# Mutating a minibinder against a Flavobacteriaceae Rieske protein

The target was a Rieske domain-containing protein from Flavobacteriaceae.

Target sequence: MKKLIFFFSLLGILTACSNDDNVNQNPNLLDVNVNYFVDMNLPQFNALNFPSNPVYIGNQGNGGIYVMNTGPNQFVAWDAADPNHPFTNECPTMELDGIQVTCACEGNTYELFTGNFMESENELQYTLWAYRVTVNGNNTLQITN

Starting binder: MSKKELEEILEKMTLEELLIMIIYMREFILENGLQNNPYYKEIYNMILKMYIKKKREARKAQQ

Here is the predicted structure of the unmutated complex.
């Protein structure tokens, strides 16, 4: 009986973890509602048809959103605010260079394939704040939280 | 194989070859739950750094 209870508990935990990545609870960033439609046939989003070519979406989330193709029908979307300090006028939207984003204020640098920091002089606590990307038909995406 | 030897091998690869390795390694790591494995993290980061370096060089050559 105890083994069955442990199995059911583990199954419940695994199921919850597999569908909900709200682990992006971050004291530095605001949980802003995002429900953004992307049509990759449009010139501004056409780069998303090719891996490693991020596109910036302004006026979404905390610092805007960087979205990028990471392989066949695979996409990531990250808040463009540095997750390791408050988003302020002194530390604005991180700057894009290729597949990296860098906080001009502190120099924290992250890569867009996984959202992990690449190099840091200090131990960083948070990786990039993730948004859900749903791939639709007709070469379109939906970015949500 | 040492870190220096791997770096020399990666230096000889093209931008397209490195991108293919990033895509494949990312999928392999995610599918196998290896996100916290230090061996795969180090290799993956080395490929990424080389890709970033070469992508910058290619942009400068077009200026």

All structures here were computed, and every verdict on binding came from a prediction rather than a measurement.

## Step 1

The binder received L to M at position 19 and I to H at position 52. L19, on helix 2, had rested against target P51, while I52, on helix 3, had touched target I99, Q100 and M118. Predicted binding was far weaker, so the starting sequence remained the working design. The variant could not be placed reliably on the target. A polar histidine may have suited the greasy I99 and M118 poorly, but the methionine could also have been responsible.

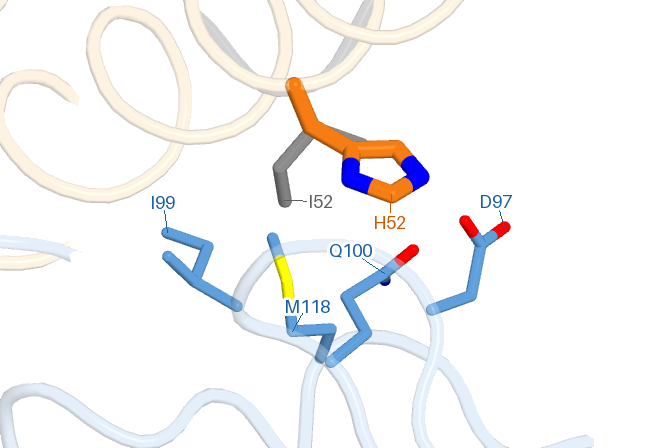
I to H at position 52, overlaid on the earlier pose, with the old side chain gray, the new one orange and target D97, I99, Q100 and M118 blue. Throughout, dashed lines are the polar contacts of just the one model drawn; the text goes by what most predictions agree on, which may be fewer bonds.

## Step 2

K to R at position 55 replaced a helix 3 lysine that only grazed target S52 and N53. Predicted binding became stronger, and this was the new working design. The arginine hydrogen-bonded to the backbone and side chain of target S52 and lay against G98, while binder L19 picked up target S52 and F113. The broad guanidinium group probably reached hydrogen-bond acceptors that lysine's amine could not.

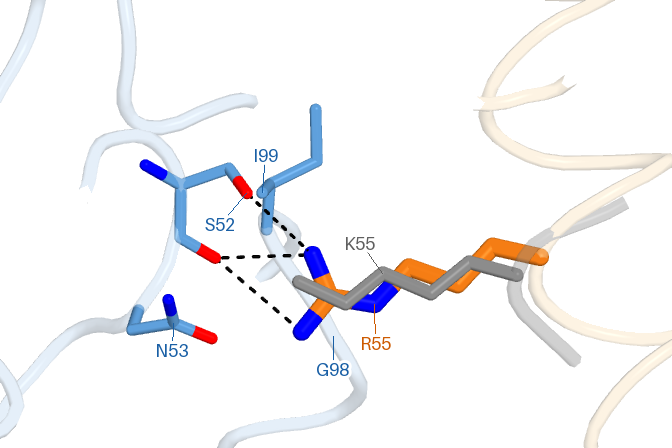
K to R at position 55, with target S52, N53, G98 and I99.

## Step 3

On helix 3, L to I at position 48 altered a residue lying against target E111. Predicted binding was essentially unchanged, and leucine stayed. The isoleucine touched target M118 as well as E111, suggesting that either branching pattern fitted here.

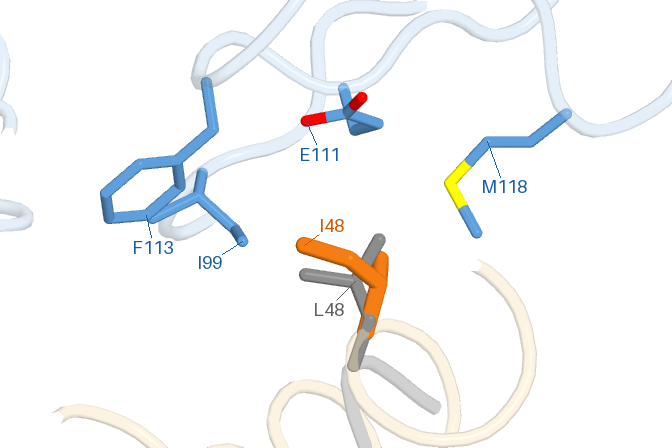
L to I at position 48, among target I99, E111, F113 and M118.

## Step 4

L to V at position 19 shortened a side chain that met target S52 and F113. The result was weaker predicted binding, and the mutation was dropped. Valine only brushed target P51 and S52. Binder R55 also lost a hydrogen bond to target S52, although binder E27 gained one to target Q74. Valine was probably too short to fill the space.

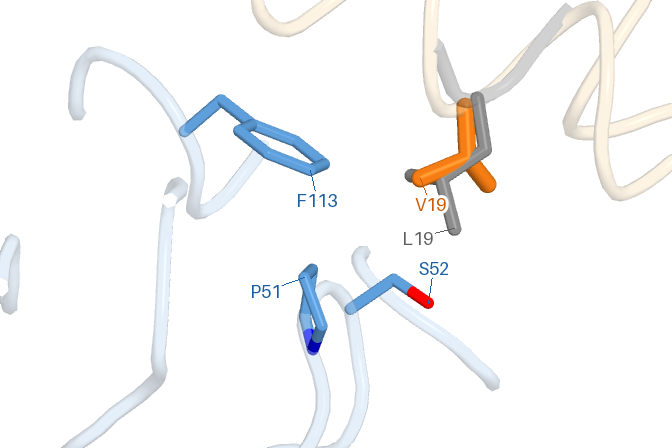
L to V at position 19, beside target P51, S52 and F113.

## Step 5

Helix 2 took I to M at position 22 and R to F at position 26. Both original residues touched target F113, and R26 also hydrogen-bonded to its backbone and contacted target T70. Predicted binding hardly moved, so neither was kept. M22 reached target I99 and F113, while F26 covered target T70, F113 and T114 without the hydrogen bond. New packing may have balanced what was lost.

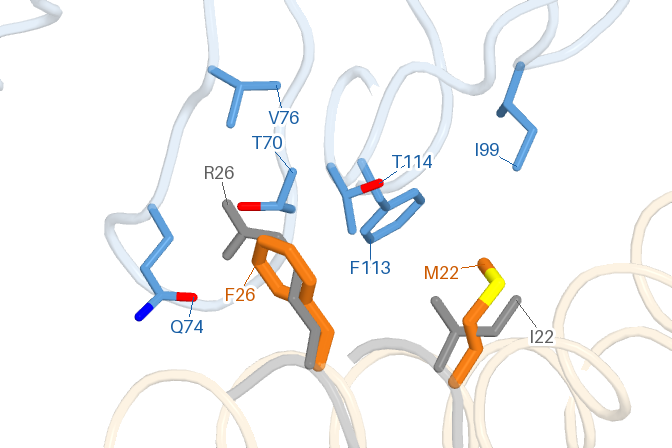
R to F at position 26 and I to M at position 22, with target T70, I99, F113 and T114.

## Step 6

Next came K to R at position 41 and Y to F at position 44, both on helix 3. K41 had no consistent partner, and Y44 touched target T114. The pair gave stronger predicted binding and entered the working design.

R41 lay against target F117, F44 contacted target E111, F113 and T114, and the backbone of binder Q35 gained a hydrogen bond to target N116. Arginine's flat end suits aromatic rings, and losing the tyrosine hydroxyl may have let the ring at 44 settle closer. Neither mutation was tested alone.

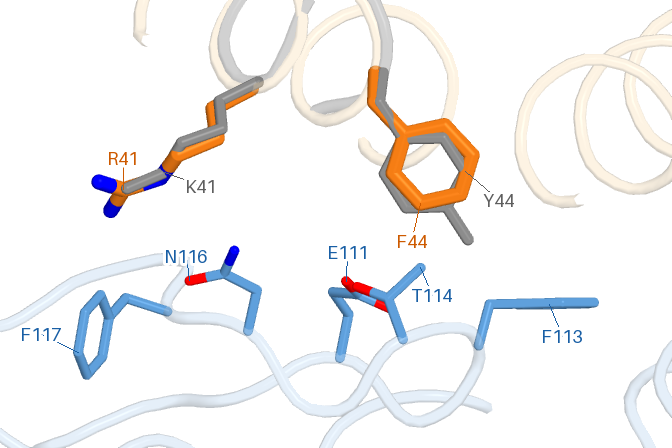
Y to F at position 44 and K to R at position 41, with the old binder overlaid on the new pose near target E111, F113, T114, N116 and F117.

## Step 7

Q to A at position 62 trimmed a residue at the end of helix 3 with no lasting hold on the target. It made no real difference to predicted binding and was not retained. Alanine was equally unengaged, as expected outside the interface.

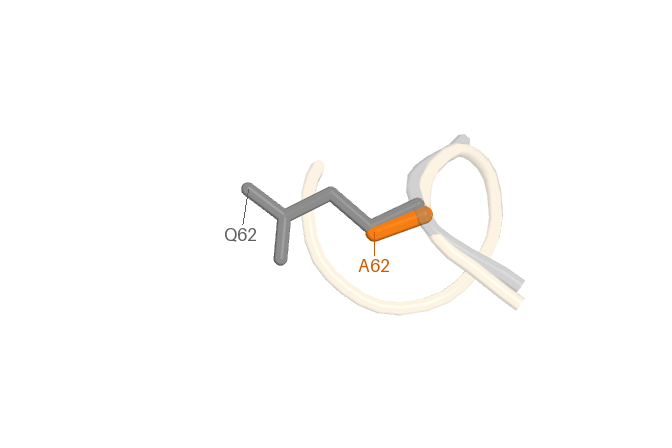
Q to A at position 62, with no target residue near enough to draw.

## Step 8

This step combined I to Q at position 23, Y to I at position 24, R to M at position 41 and F to N at position 44. I23 had touched target P51 and G71, Y24 target F8, R41 target F117, and F44 target E111, F113 and T114. Predicted binding weakened, and the working design stood.

Q23 contacted target T70 instead, and I24 still met target F8. M41 and N44 only skimmed the surface, and binder Q35 lost its bond to target N116. Lost packing at 23, 41 and 44 was a plausible cause, though their shares could not be separated.

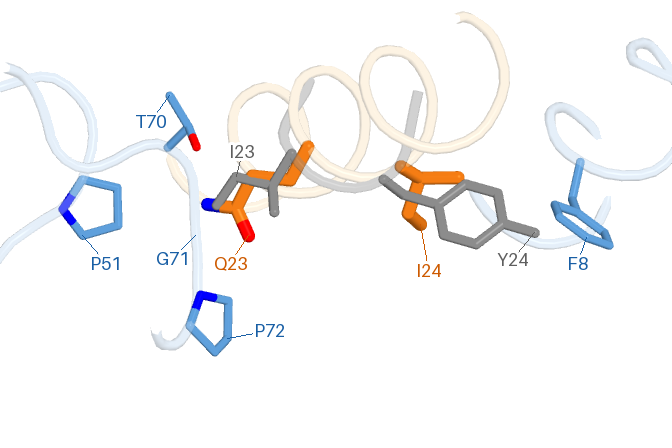
I to Q at position 23 and Y to I at position 24, with target F8, P51, T70 and G71.

## Step 9

The mutations were L to F at position 6, L to I at position 19, I to M at position 23 and E to N at position 27. L6, on helix 1, had touched target F7. L19 and I23 shared target P51, I23 also met target G71, and E27 hydrogen-bonded to target Q74. Predicted binding stayed about level, and none was carried forward.

F6 made no stable contact, I19 met target F113, M23 spanned target P51, T70 and G71, and N27 kept the bond to Q74. Positions 19 and 23 seemed to accept other hydrophobic residues of similar size.

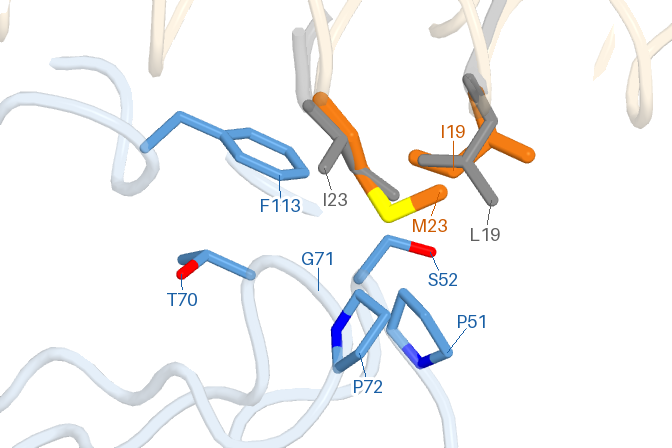
I to M at position 23 and L to I at position 19, near target P51, T70, G71 and F113.

## Step 10

Q to V at position 35, in a loop, came with L to I at position 48, Y to F at position 51 and I to M at position 52. The Q35 backbone had bonded to target N116, and L48 had touched target E111, F113 and M118. Y51 and I52 both met target I99, with Y51 also contacting and hydrogen-bonding to target S52. Predicted binding was stronger, and all four joined the working design.

V35 kept the backbone bond and added target D20. I48 contacted target I99, E111 and M118, F51 stayed on target S52 and I99 without the hydrogen bond, and M52 stretched across target D97, I99 and Q100. Better hydrophobic packing around I99 may have outweighed the loss of polar contacts, including binder R56's salt bridge to target D97. I48 alone had been neutral in step 3, so the gain probably needed at least one of the others.

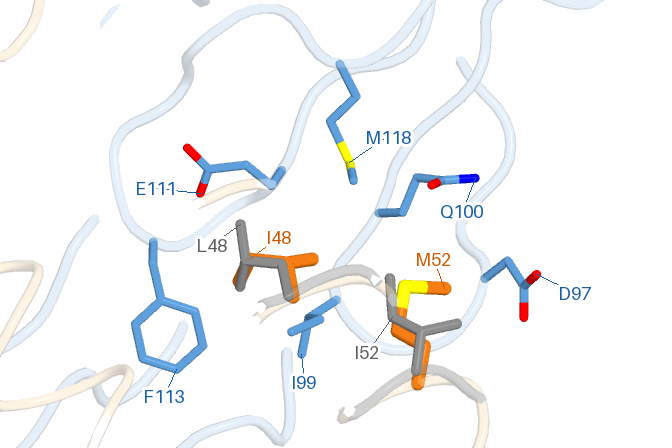
L to I at position 48 and I to M at position 52, with target D97, I99, Q100, E111 and M118.

## Step 11

K to R at position 12 changed a helix 1 residue whose backbone hydrogen-bonded to target K3. With predicted binding much the same, lysine was retained. R12 had no regular partner, and binder M1, L6 and M13 lost their contacts with the target's N-terminal helix, which suggested that these contributed little.

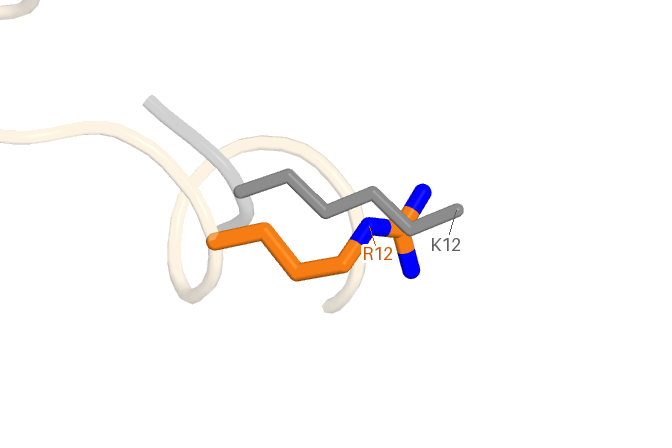
K to R at position 12, with no target residue within drawing range.

## Step 12

L to W at position 19 put a large ring where leucine had met target P51. Predicted binding came out weaker, so leucine stayed. Tryptophan touched target P51, S52, T70 and F113, but binder I23 lost target P51 and G71. The indole apparently made its contacts by crowding out a neighbour.

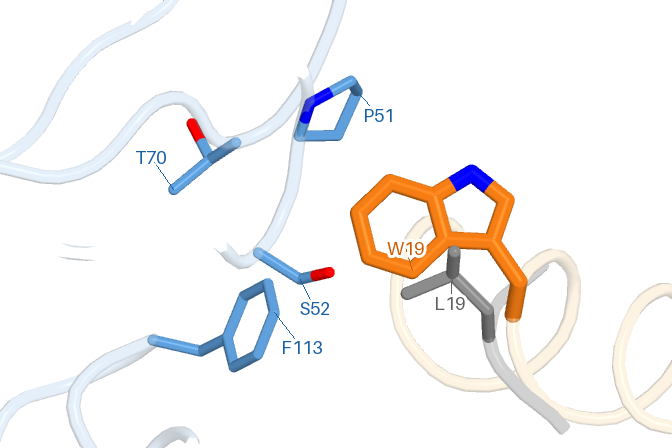
L to W at position 19, with target P51, S52, T70 and F113.

## Step 13

L to I at position 34 affected a loop residue in glancing contact with target A16. There was no appreciable change in predicted binding, and the mutation was set aside. Isoleucine found no stable partner, the pose shifted, and binder M1, L6 and K12 let go of the target's N-terminal helix. That edge again looked dispensable.

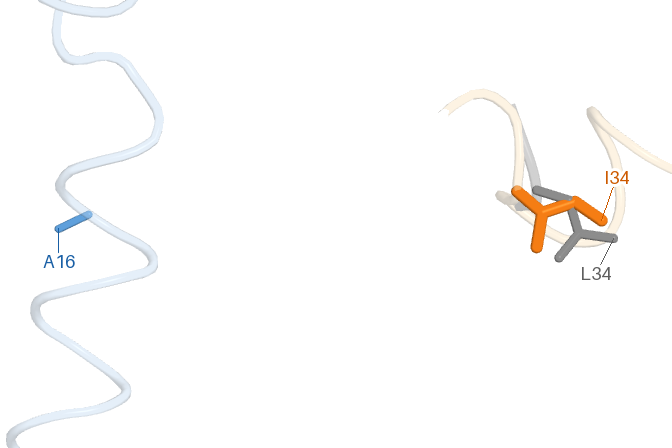
L to I at position 34, near target A16.

## Step 14

G replaced a helix 2 residue resting on target L4 and F7, in the mutation M to G at position 21. Predicted binding held steady, and the working design kept methionine. Glycine made no persistent contact, and binder L6, M13 and I20 also lost their packing on target L4 or F7. The prediction seemed to depend little on this hydrophobic patch.

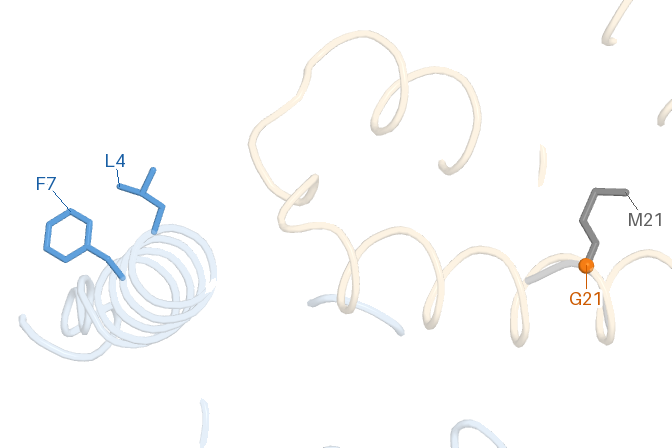
M to G at position 21, beside target L4 and F7.

## Step 15

R to H at position 26 replaced the arginine that lay on target T70, F113 and T114 and hydrogen-bonded to the F113 backbone. Predicted binding was comparable, so arginine remained. Histidine preserved that bond and the packing on T70 and F113, which may explain why it could stand in.

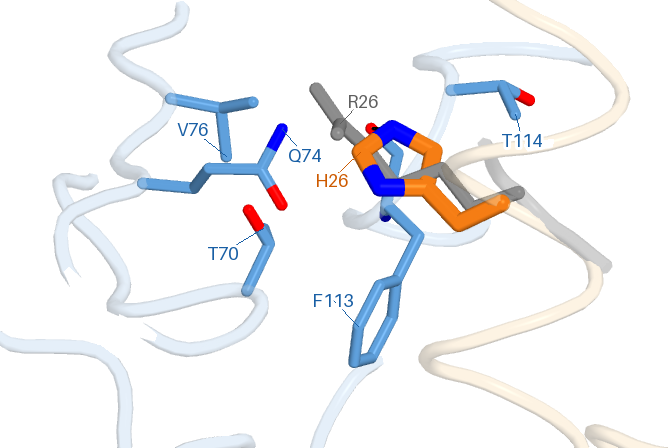
R to H at position 26, with target T70, Q74, F113 and T114.

## Step 16

I to H at position 23 was paired with F to T at position 44. I23 had contacted target P51 and G71, and F44 target E111, F113 and T114. The variant had weaker predicted binding and was discarded. H23 kept target G71 and hydrogen-bonded to the target's T70 backbone but left P51, while T44 scarcely reached target E111. As in step 8, polar residues at both positions probably sacrificed useful packing, though neither was isolated.

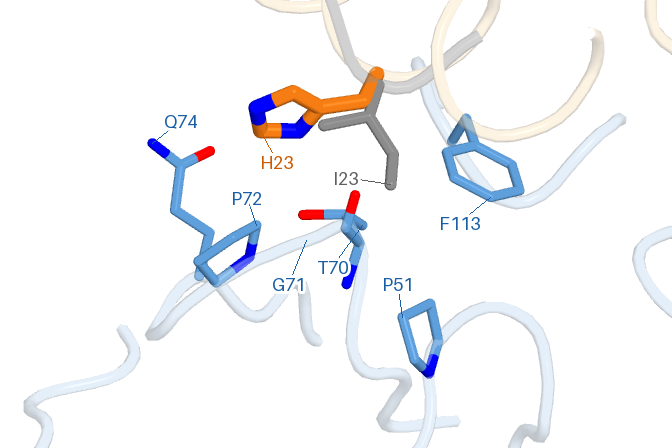
I to H at position 23, among target P51, T70, G71 and P72.

## Step 17

L to Y at position 34 came with I to H at position 43. L34 had grazed target A16, and I43, on helix 3, had leaned on target F7. Predicted binding was little altered, and neither was adopted. Neither new residue engaged the target consistently, and binder M1, L6 and K12 again lost their contacts, further suggesting a minor role for the target's N-terminal helix.

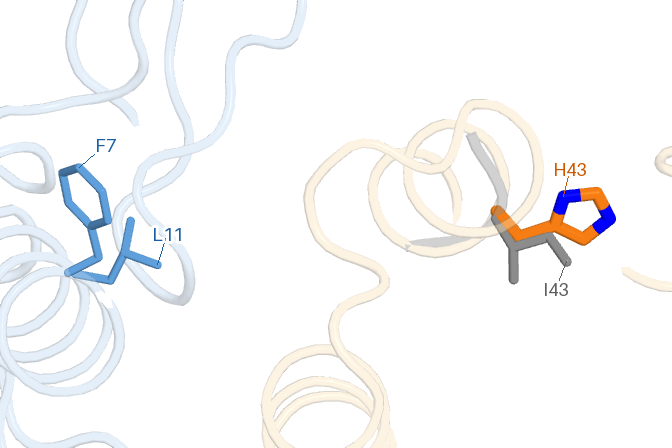
I to H at position 43, with target F7 and L11.

## The final design

The best design was the one from step 10, with a confidently modelled interface and far stronger predicted binding than the start. Its new residues were V35, R41, F44, I48, F51, M52 and R55.

Final sequence: MSKKELEEILEKMTLEELLIMIIYMREFILENGLVNNPYYREIFNMIIKMFMKKRREARKAQQ

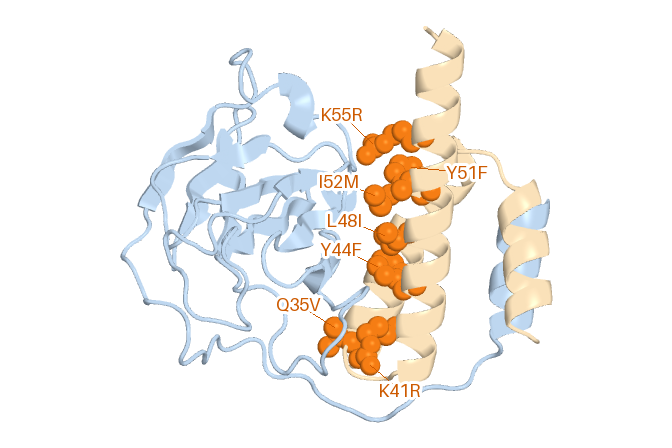
The whole final complex, with the target pale blue, the binder pale orange and side chains that differ from the start as orange spheres.

## What this target wants

The predictions favored binder helices 2 and 3 covering target P51, S52, I99 and the stretch from E111 to M118. Arginine at binder position 55, hydrogen-bonding to target S52, was the only gain traced to a single mutation. Phenylalanine at 44 and arginine at 41 were favored as a pair. So was the group of hydrophobic I48, F51 and M52 around target I99, together with V35 in the loop.

On helix 2, the predictions favored medium-sized hydrophobic residues at 19 and 23, near target P51. Position 26 tolerated arginine, histidine or, alongside M22, phenylalanine, all flat groups that lay against target T70 and F113. Many contacts with the target's N-terminal helix could be lost at little predicted cost.

The predictions argued against shrinking position 19 to valine or enlarging it to tryptophan. Polar replacements at 23, 44 and 52 also looked best avoided, although each was seen only alongside other mutations.